Changing a nanobody against the ribonuclease P protein component

The binder covers a patch where helices, strands and loops meet on the ribonuclease P protein component from Eubacteriales. All structures and binding changes here come from a computer model judging predicted interfaces, and none is measured.

Target: MAKTFSLKKANRLRKNRDFQIVYHRGRSQGSPLMALIARKSRYGYRVGFTCGKKVGNSVTRNRARRLMKENFRLMQGRIVGNWDMVFVGRAPIRDADFKAVGQSMEKLLLKAGIFK

Starting nanobody: QVQLQESGGGSVQPGGSLTLSCAASGYIDSIDWMGWFRQAPGKENEGVAAIRIRSGSTTYADSVKGRFTISRDNAKDTVYLRMNSLKPEDTAIYYCASNDEDYPPLWYAFYWGQGTQVTVSS

Predicted starting complex, target first:
Amino acid sequence: MAKTFSLKKANRLRKNRDFQIVYHRGRSQGSPLMALIARKSRYGYRVGFTCGKKVGNSVTRNRARRLMKENFRLMQGRIVGNWDMVFVGRAPIRDADFKAVGQSMEKLLLKAGIFK
Amino acid sequence: QVQLQESGGGSVQPGGSLTLSCAASGYIDSIDWMGWFRQAPGKENEGVAAIRIRSGSTTYADSVKGRFTISRDNAKDTVYLRMNSLKPEDTAIYYCASNDEDYPPLWYAFYWGQGTQVTVSS
Repeated sequence: MAKTFSLKKANRLRKNRDFQIVYHRGRSQGSPLMALIARKSRYGYRVGFTCGKKVGNSVTRNRARRLMKENFRLMQGRIVGNWDMVFVGRAPIRDADFKAVGQSMEKLLLKAGIFK
Repeated sequence: QVQLQESGGGSVQPGGSLTLSCAASGYIDSIDWMGWFRQAPGKENEGVAAIRIRSGSTTYADSVKGRFTISRDNAKDTVYLRMNSLKPEDTAIYYCASNDEDYPPLWYAFYWGQGTQVTVSS
């Protein structure tokens, strides 16, 4: 059951240009563990994950990105509408577990109007 | 937590001037930059101007360069946006915004004010 949803390549922001558009045109919501920047799109949803430099070294940042990606993968069925989204891990995420990251992500998606 | 409060919005004729202010409170020692975004009806959010709190260096959108000036007070908890030569296309809700991460100004913000309306009508 937990493996019934994949995060397909078509639902990933991959190019730096696509991230830049979201950064400059999107609206942001912040929390202690992460921020969400979101922009309306024409074609379903795409998501990207990044970290601020204060999160730590590359190993620490990669772990944080994986936690955000895995949580989003399990929640993606709840998305309403068409969105380009970027999650930015903040320094406290380095000490967060899978559950804490998921709770923060869910609250941000609700605040942004992306979840019902 | 950082709280931001705007003031100074209103209505002016084209060519007029307004000054917006934004006061920060809470845990303000961590703020990297403060600035302004705006959103006109039916348009996407756009960055207007920002100032890095420690260095005082400024960033402006091309559409406002030469007309708008951002500055800060000596206590570094209040920023001002002096808007000169206002045009109807400057009509928008102006939001004070700030970020406590080391990212380029006007990319995105973690903290937002409630917004203040600026209307430039002929």

Residues are numbered sequentially along each chain, not by an antibody scheme. Every change is in the binder, and each mutant is made from and compared with the current lead, initially the starting nanobody.

Mutant 1. Tyr108, in the binder's CDR3 loop, rests against target Tyr23, Ile37 and Val88. Would p.Tyr108Arg make a stronger or a weaker candidate? Prediction: much weaker, it seems. No reliable binding pose emerges, probably because a charged side chain suits this largely nonpolar patch poorly.

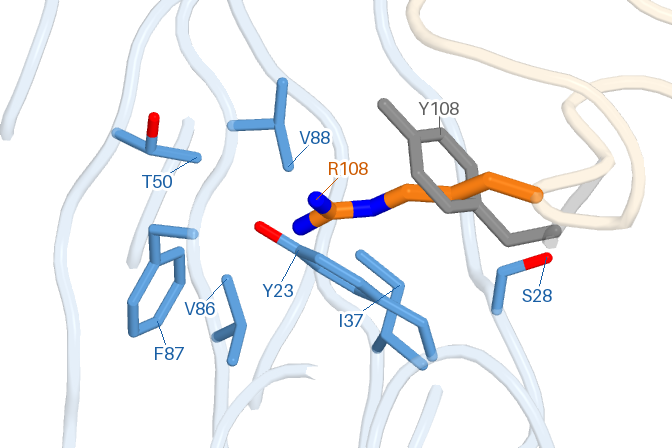
p.Tyr108Arg overlaid on the earlier pose near Tyr23, Ile37 and Val88, with the old side chain gray, the new one orange and target residues blue. Each close-up shows one of several predicted models, with close polar atoms joined by dashes; the text follows the consensus of the predictions, so the two can differ.

Mutant 2. Phe110, also in CDR3, lies against target Ala35 and Arg90. Is complex formation favoured or disfavoured by p.Phe110Glu? Prediction: strongly disfavoured. The model cannot place the binder with confidence. Glutamate might pair with Arg90 in principle, but the cost of shielding its charge from water may be greater.

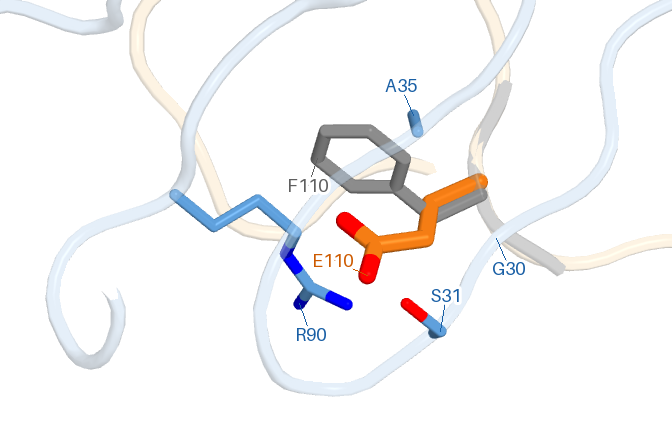
p.Phe110Glu overlaid on the earlier pose near target Ala35 and Arg90.

Mutant 3. Pro105 in CDR3 has no consistent contact with the target. Should p.Pro105His bind worse than the current lead? Prediction: no, it should bind better, and it becomes the lead. His105 reaches target Tyr23, while binder framework residues Glu46 and Gly47 gain packing on target Arg25 and backbone hydrogen bonds to target His24, respectively. These gains apparently outweigh the loss of three binder-to-target links: Asp100 to Arg90, Tyr103 to Cys51 and Trp107 to Gln20.

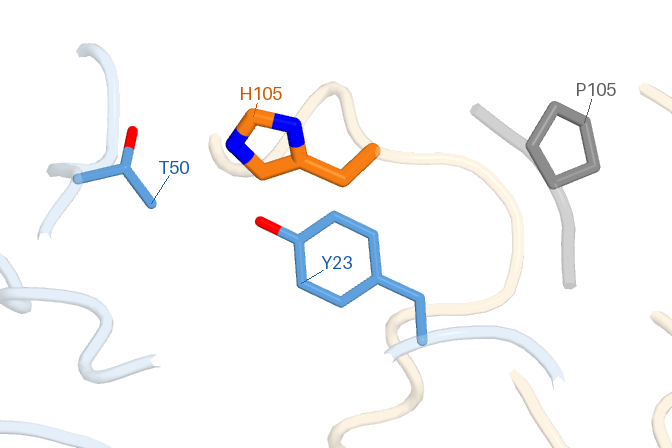
p.Pro105His near target Tyr23 and Thr50, with the old binder overlaid on the new pose.

Mutant 4. Tyr108 now touches target Ala35 as well as Tyr23, Ile37 and Val88. Is p.Tyr108Asp a stronger or a weaker candidate? Prediction: far weaker, with no dependable pose. Short, charged aspartate presumably cannot cover the nonpolar surface that the ring does.

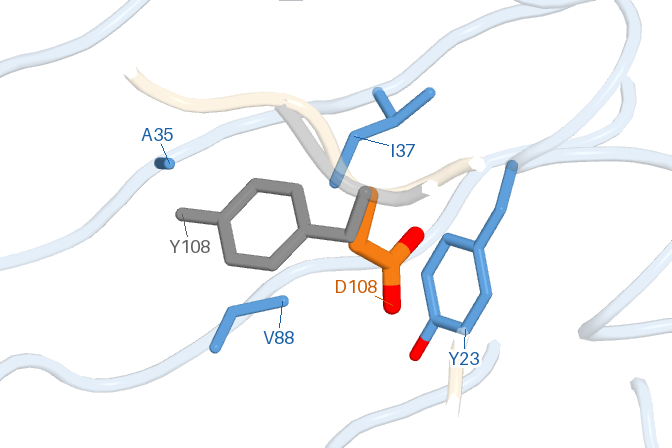
p.Tyr108Asp overlaid on the earlier pose near target Tyr23, Ala35, Ile37 and Val88.

Mutant 5. Ile53, in the binder's CDR2, makes no lasting target contact. Does p.Ile53Thr favour or disfavour the complex? Prediction: neither; formation is essentially unaffected, and the lead stays. Threonine also misses the target, which likely explains the indifference.

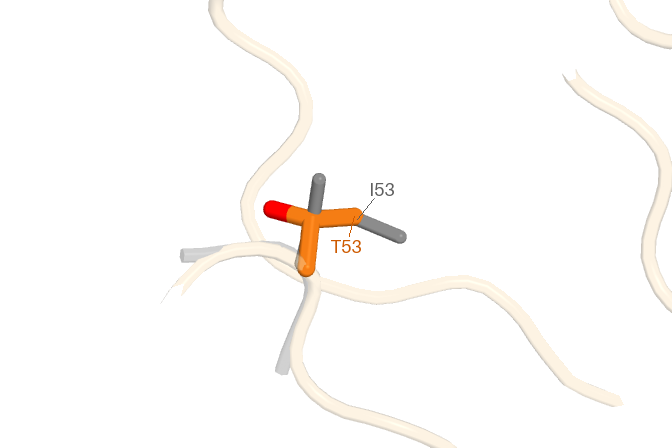
p.Ile53Thr, with no target residue close enough to draw.

Mutant 6. Trp107 in CDR3 leans on Tyr23 and His24 in a target helix. Should we expect poorer binding from p.Trp107Ser? Prediction: yes, far poorer. No convincing pose is found, plausibly because serine leaves two target rings without their broad, flat partner.

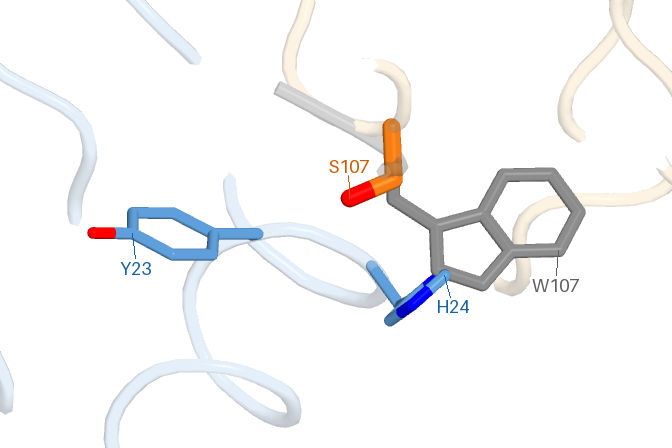
p.Trp107Ser beside target Tyr23 and His24.

Mutant 7. Tyr108 sits against target Tyr23, Ala35, Ile37 and Val88. With His105 present, would p.Tyr108Arg strengthen or weaken the candidate? Prediction: weaken it greatly. The pose is again unresolved. The failure of both charges suggests that this patch needs an uncharged partner.

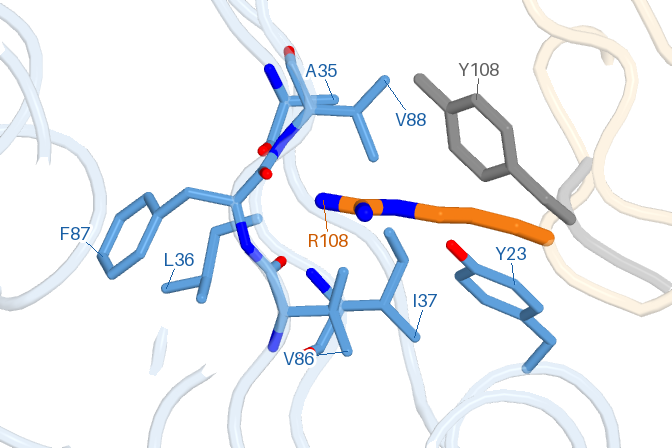
p.Tyr108Arg overlaid on the earlier pose near target Tyr23, Ala35, Ile37 and Val88.

Mutant 8. Trp107 contacts target Tyr23 and His24. Is the complex favoured or disfavoured by p.Trp107Arg? Prediction: heavily disfavoured, leaving no trustworthy pose. Arginine is large and can stack on rings, so size alone seems insufficient here.

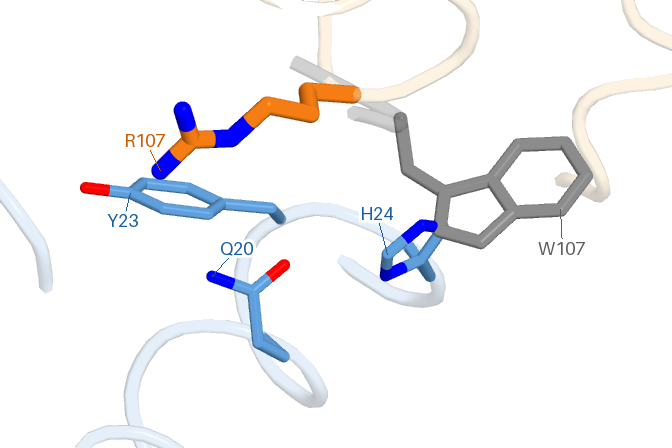
p.Trp107Arg beside target Gln20, Tyr23 and His24.

Mutant 9. In the current lead, Phe110 rests on target Arg90. Should p.Phe110Met bind less well? Prediction: no, about the same, so the lead is unchanged. Methionine keeps the Arg90 contact, and binder framework Trp112 gains one with target Arg27. An aromatic ring appears unnecessary at position 110.

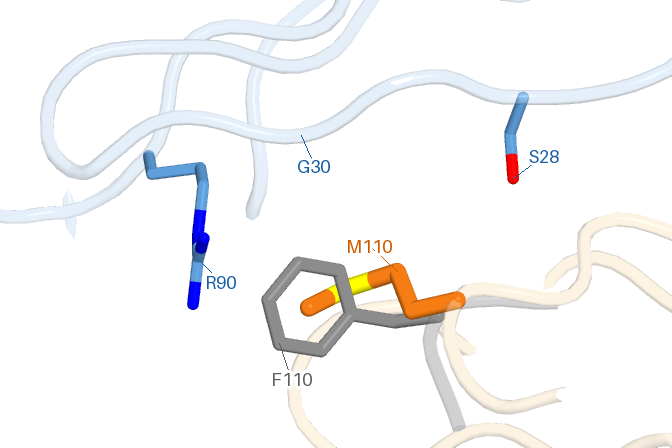
p.Phe110Met near target Ser28, Gly30 and Arg90.

Mutant 10. Trp107 covers target Tyr23 and His24. Would p.Trp107Ala give a stronger or a weaker candidate? Prediction: much weaker, it seems. The binder has no credible placement. Alanine is nonpolar, but its methyl group probably offers too little surface.

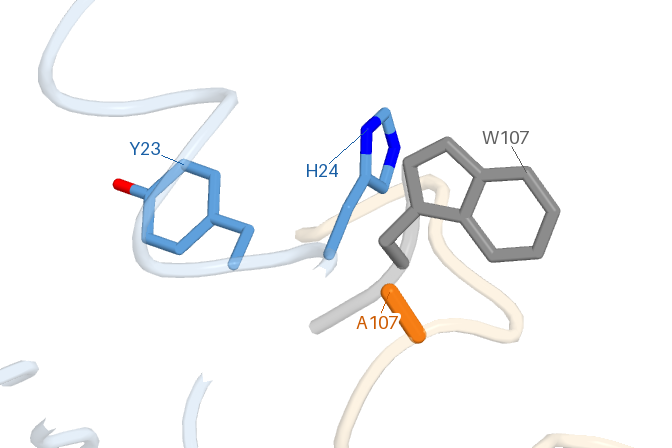
p.Trp107Ala beside target Tyr23 and His24.

Mutant 11. Does p.Trp107His, which offers target Tyr23 and His24 a different ring in place of tryptophan, favour or disfavour the complex? Prediction: it strongly disfavours it. Once more the pose is uncertain. Histidine is smaller and more polar, suggesting that the site depends on tryptophan's broad double ring.

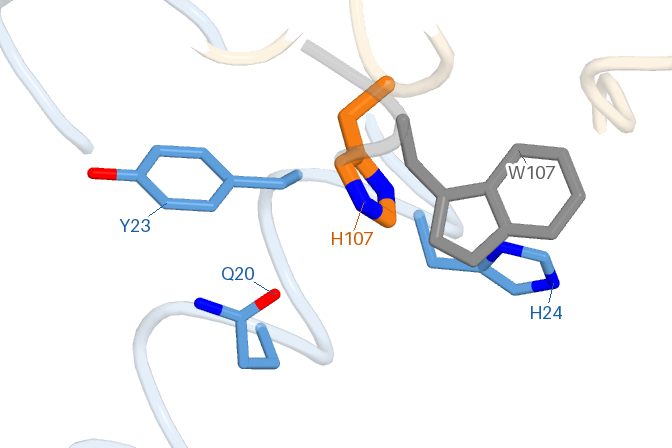
p.Trp107His beside target Gln20, Tyr23 and His24.

Mutant 12. His105 touches target Tyr23. Should p.His105Ala bind worse than the current lead? Prediction: yes, worse. Alanine makes no regular contact, and the links from binder Glu46 and Gly47 to target Arg25 and His24 disappear, although binder Asp100 regains its salt bridge with target Arg90. Reaching Tyr23 may help seat the neighbouring framework.

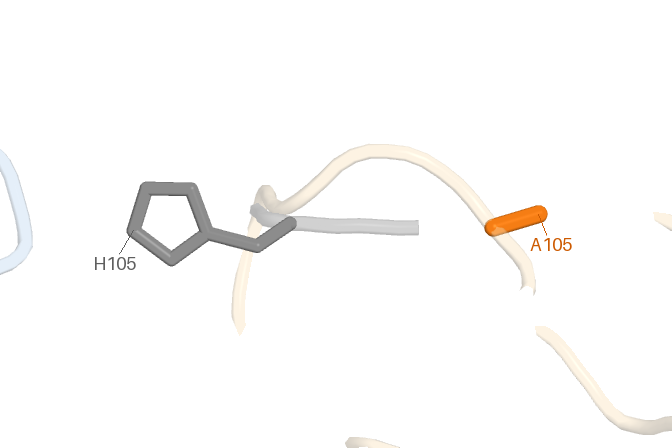
p.His105Ala, with the old binder overlaid on the new pose and no target residue close enough to draw.

Mutant 13. Phe110 lies against target Arg90. Is p.Phe110Ser a stronger or a weaker candidate? Prediction: stronger, it seems, and it becomes the lead. Serine has no persistent target contact, but Tyr103 in CDR3 gains a hydrogen bond to target Tyr23 and packs against Tyr23 and Thr50. A small, uncharged residue may let the loop settle more closely, an option that methionine and glutamate would not offer.

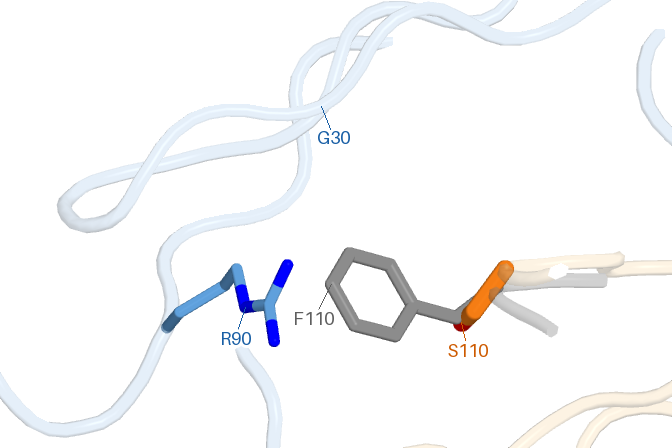
p.Phe110Ser near target Gly30 and Arg90.

Mutant 14. Tyr103 hydrogen-bonds to target Tyr23 and Thr50 and nestles against both, plus Cys51, Gly52 and Val88. Is complex formation favoured or disfavoured by p.Tyr103Ile? Prediction: disfavoured. Isoleucine retains only the Gly52 and Val88 contacts, and binder Ala109 loses its backbone hydrogen bond to target Ser28. Tyrosine's reach and hydroxyl group both seem useful.

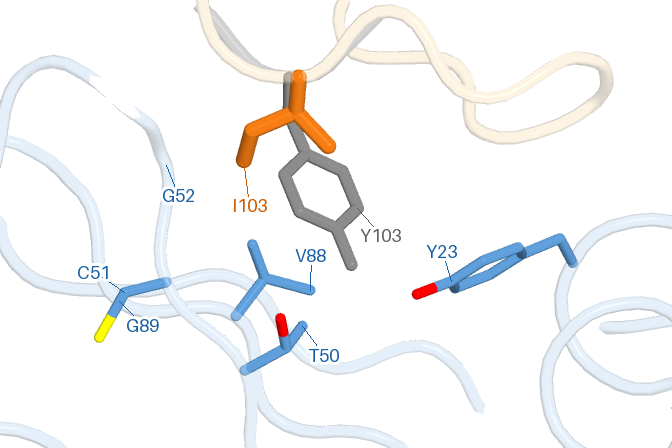
p.Tyr103Ile among target Tyr23, Thr50, Cys51, Gly52 and Val88.

Mutant 15. Glu101 in CDR3 only grazes target Lys53. Should p.Glu101Asp bind worse than the current lead? Prediction: yes, far worse. Aspartate just brushes target Arg90, binder Asp102 loses its hydrogen bonds to the backbone of target Lys53, and binder Tyr108 leaves target Tyr23. The residue's own contacts hardly explain this; the shorter side chain may alter the loop's shape.

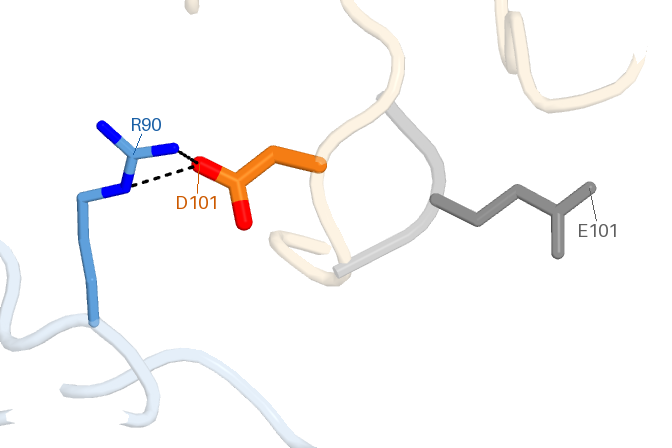
p.Glu101Asp near target Arg90, with the old binder overlaid on the new pose.

Mutant 16. His105 rests on target Tyr23. Would p.His105Lys make a stronger or a weaker candidate? Prediction: stronger, it seems, and it takes over as lead. Lysine keeps the Tyr23 contact, binder Trp112 meets target Arg27, and binder Tyr108 lets go of target Ala35. Lysine's long chain and positive charge may suit the tyrosine ring, though the contacts do not settle the reason.

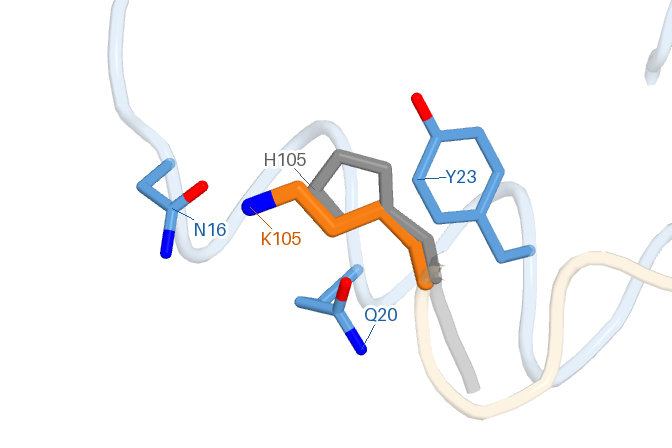
p.His105Lys near target Asn16, Gln20 and Tyr23.

Mutant 17. Ser110 scarcely reaches target Ser28. Is the complex favoured or disfavoured by p.Ser110Phe, which restores the original residue? Prediction: strongly disfavoured. Phenylalanine contacts target Gly30 and Arg90, and binder Gln39 gains a hydrogen bond to target Arg27. However, binder Tyr103 loses its hydrogen bonds to target Tyr23 and Thr50 and its packing on Tyr23. Bulk at position 110 again appears to compromise the fit of Tyr103.

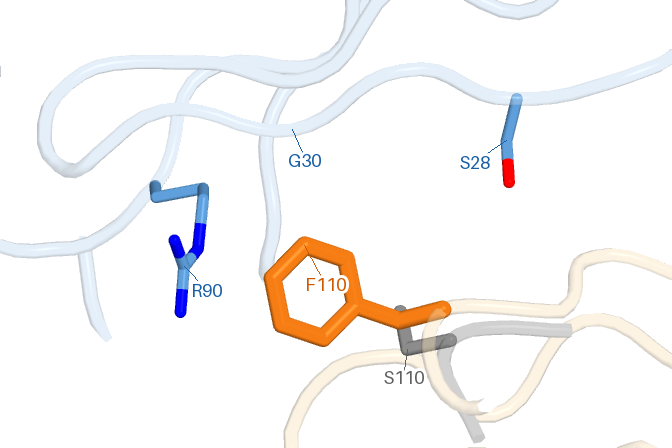
p.Ser110Phe near target Ser28, Gly30 and Arg90.

The best design overall is mutant 16, which carries p.Pro105Lys and p.Phe110Ser relative to the start. It is predicted to bind far better than the starting nanobody, with moderate confidence in the modelled interface.

Final nanobody: QVQLQESGGGSVQPGGSLTLSCAASGYIDSIDWMGWFRQAPGKENEGVAAIRIRSGSTTYADSVKGRFTISRDNAKDTVYLRMNSLKPEDTAIYYCASNDEDYPKLWYASYWGQGTQVTVSS

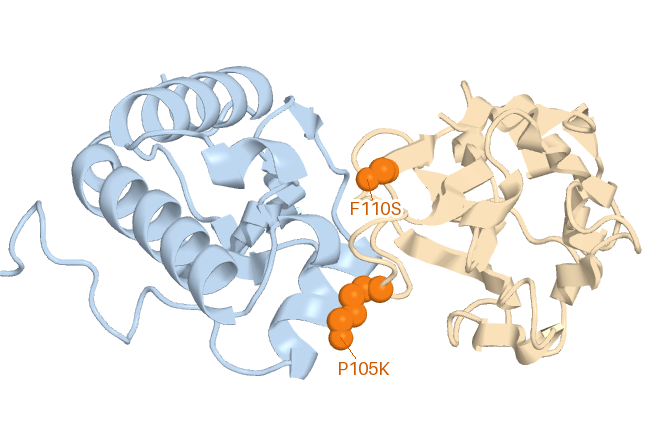
The final complex, with the target pale blue, the binder pale orange and side chains that differ from the start as orange spheres.

The predictions favour a binder whose CDR3 surrounds target Tyr23. They call for tryptophan at position 107 against target Tyr23 and His24, tyrosine at 108 over target Ile37 and Val88, and tyrosine at 103 hydrogen-bonding to target Tyr23 and Thr50. Position 105 does best with a side chain that reaches Tyr23, lysine ahead of histidine, while 110 prefers small, uncharged serine.

Around this core, binder Asp102 pairs with target Lys54 and binder Glu44 with target Arg39. The backbones of binder Gly47 and Ala109 hydrogen-bond to target His24 and Ser28, respectively. These supporting positions are not themselves tested.

The predictions argue against either charge at 108, any of the tested replacements for Trp107, isoleucine at 103, proline or alanine at 105, and glutamate or a return to phenylalanine at 110. They also favour leaving Glu101 intact, even though it has so little direct contact with the target.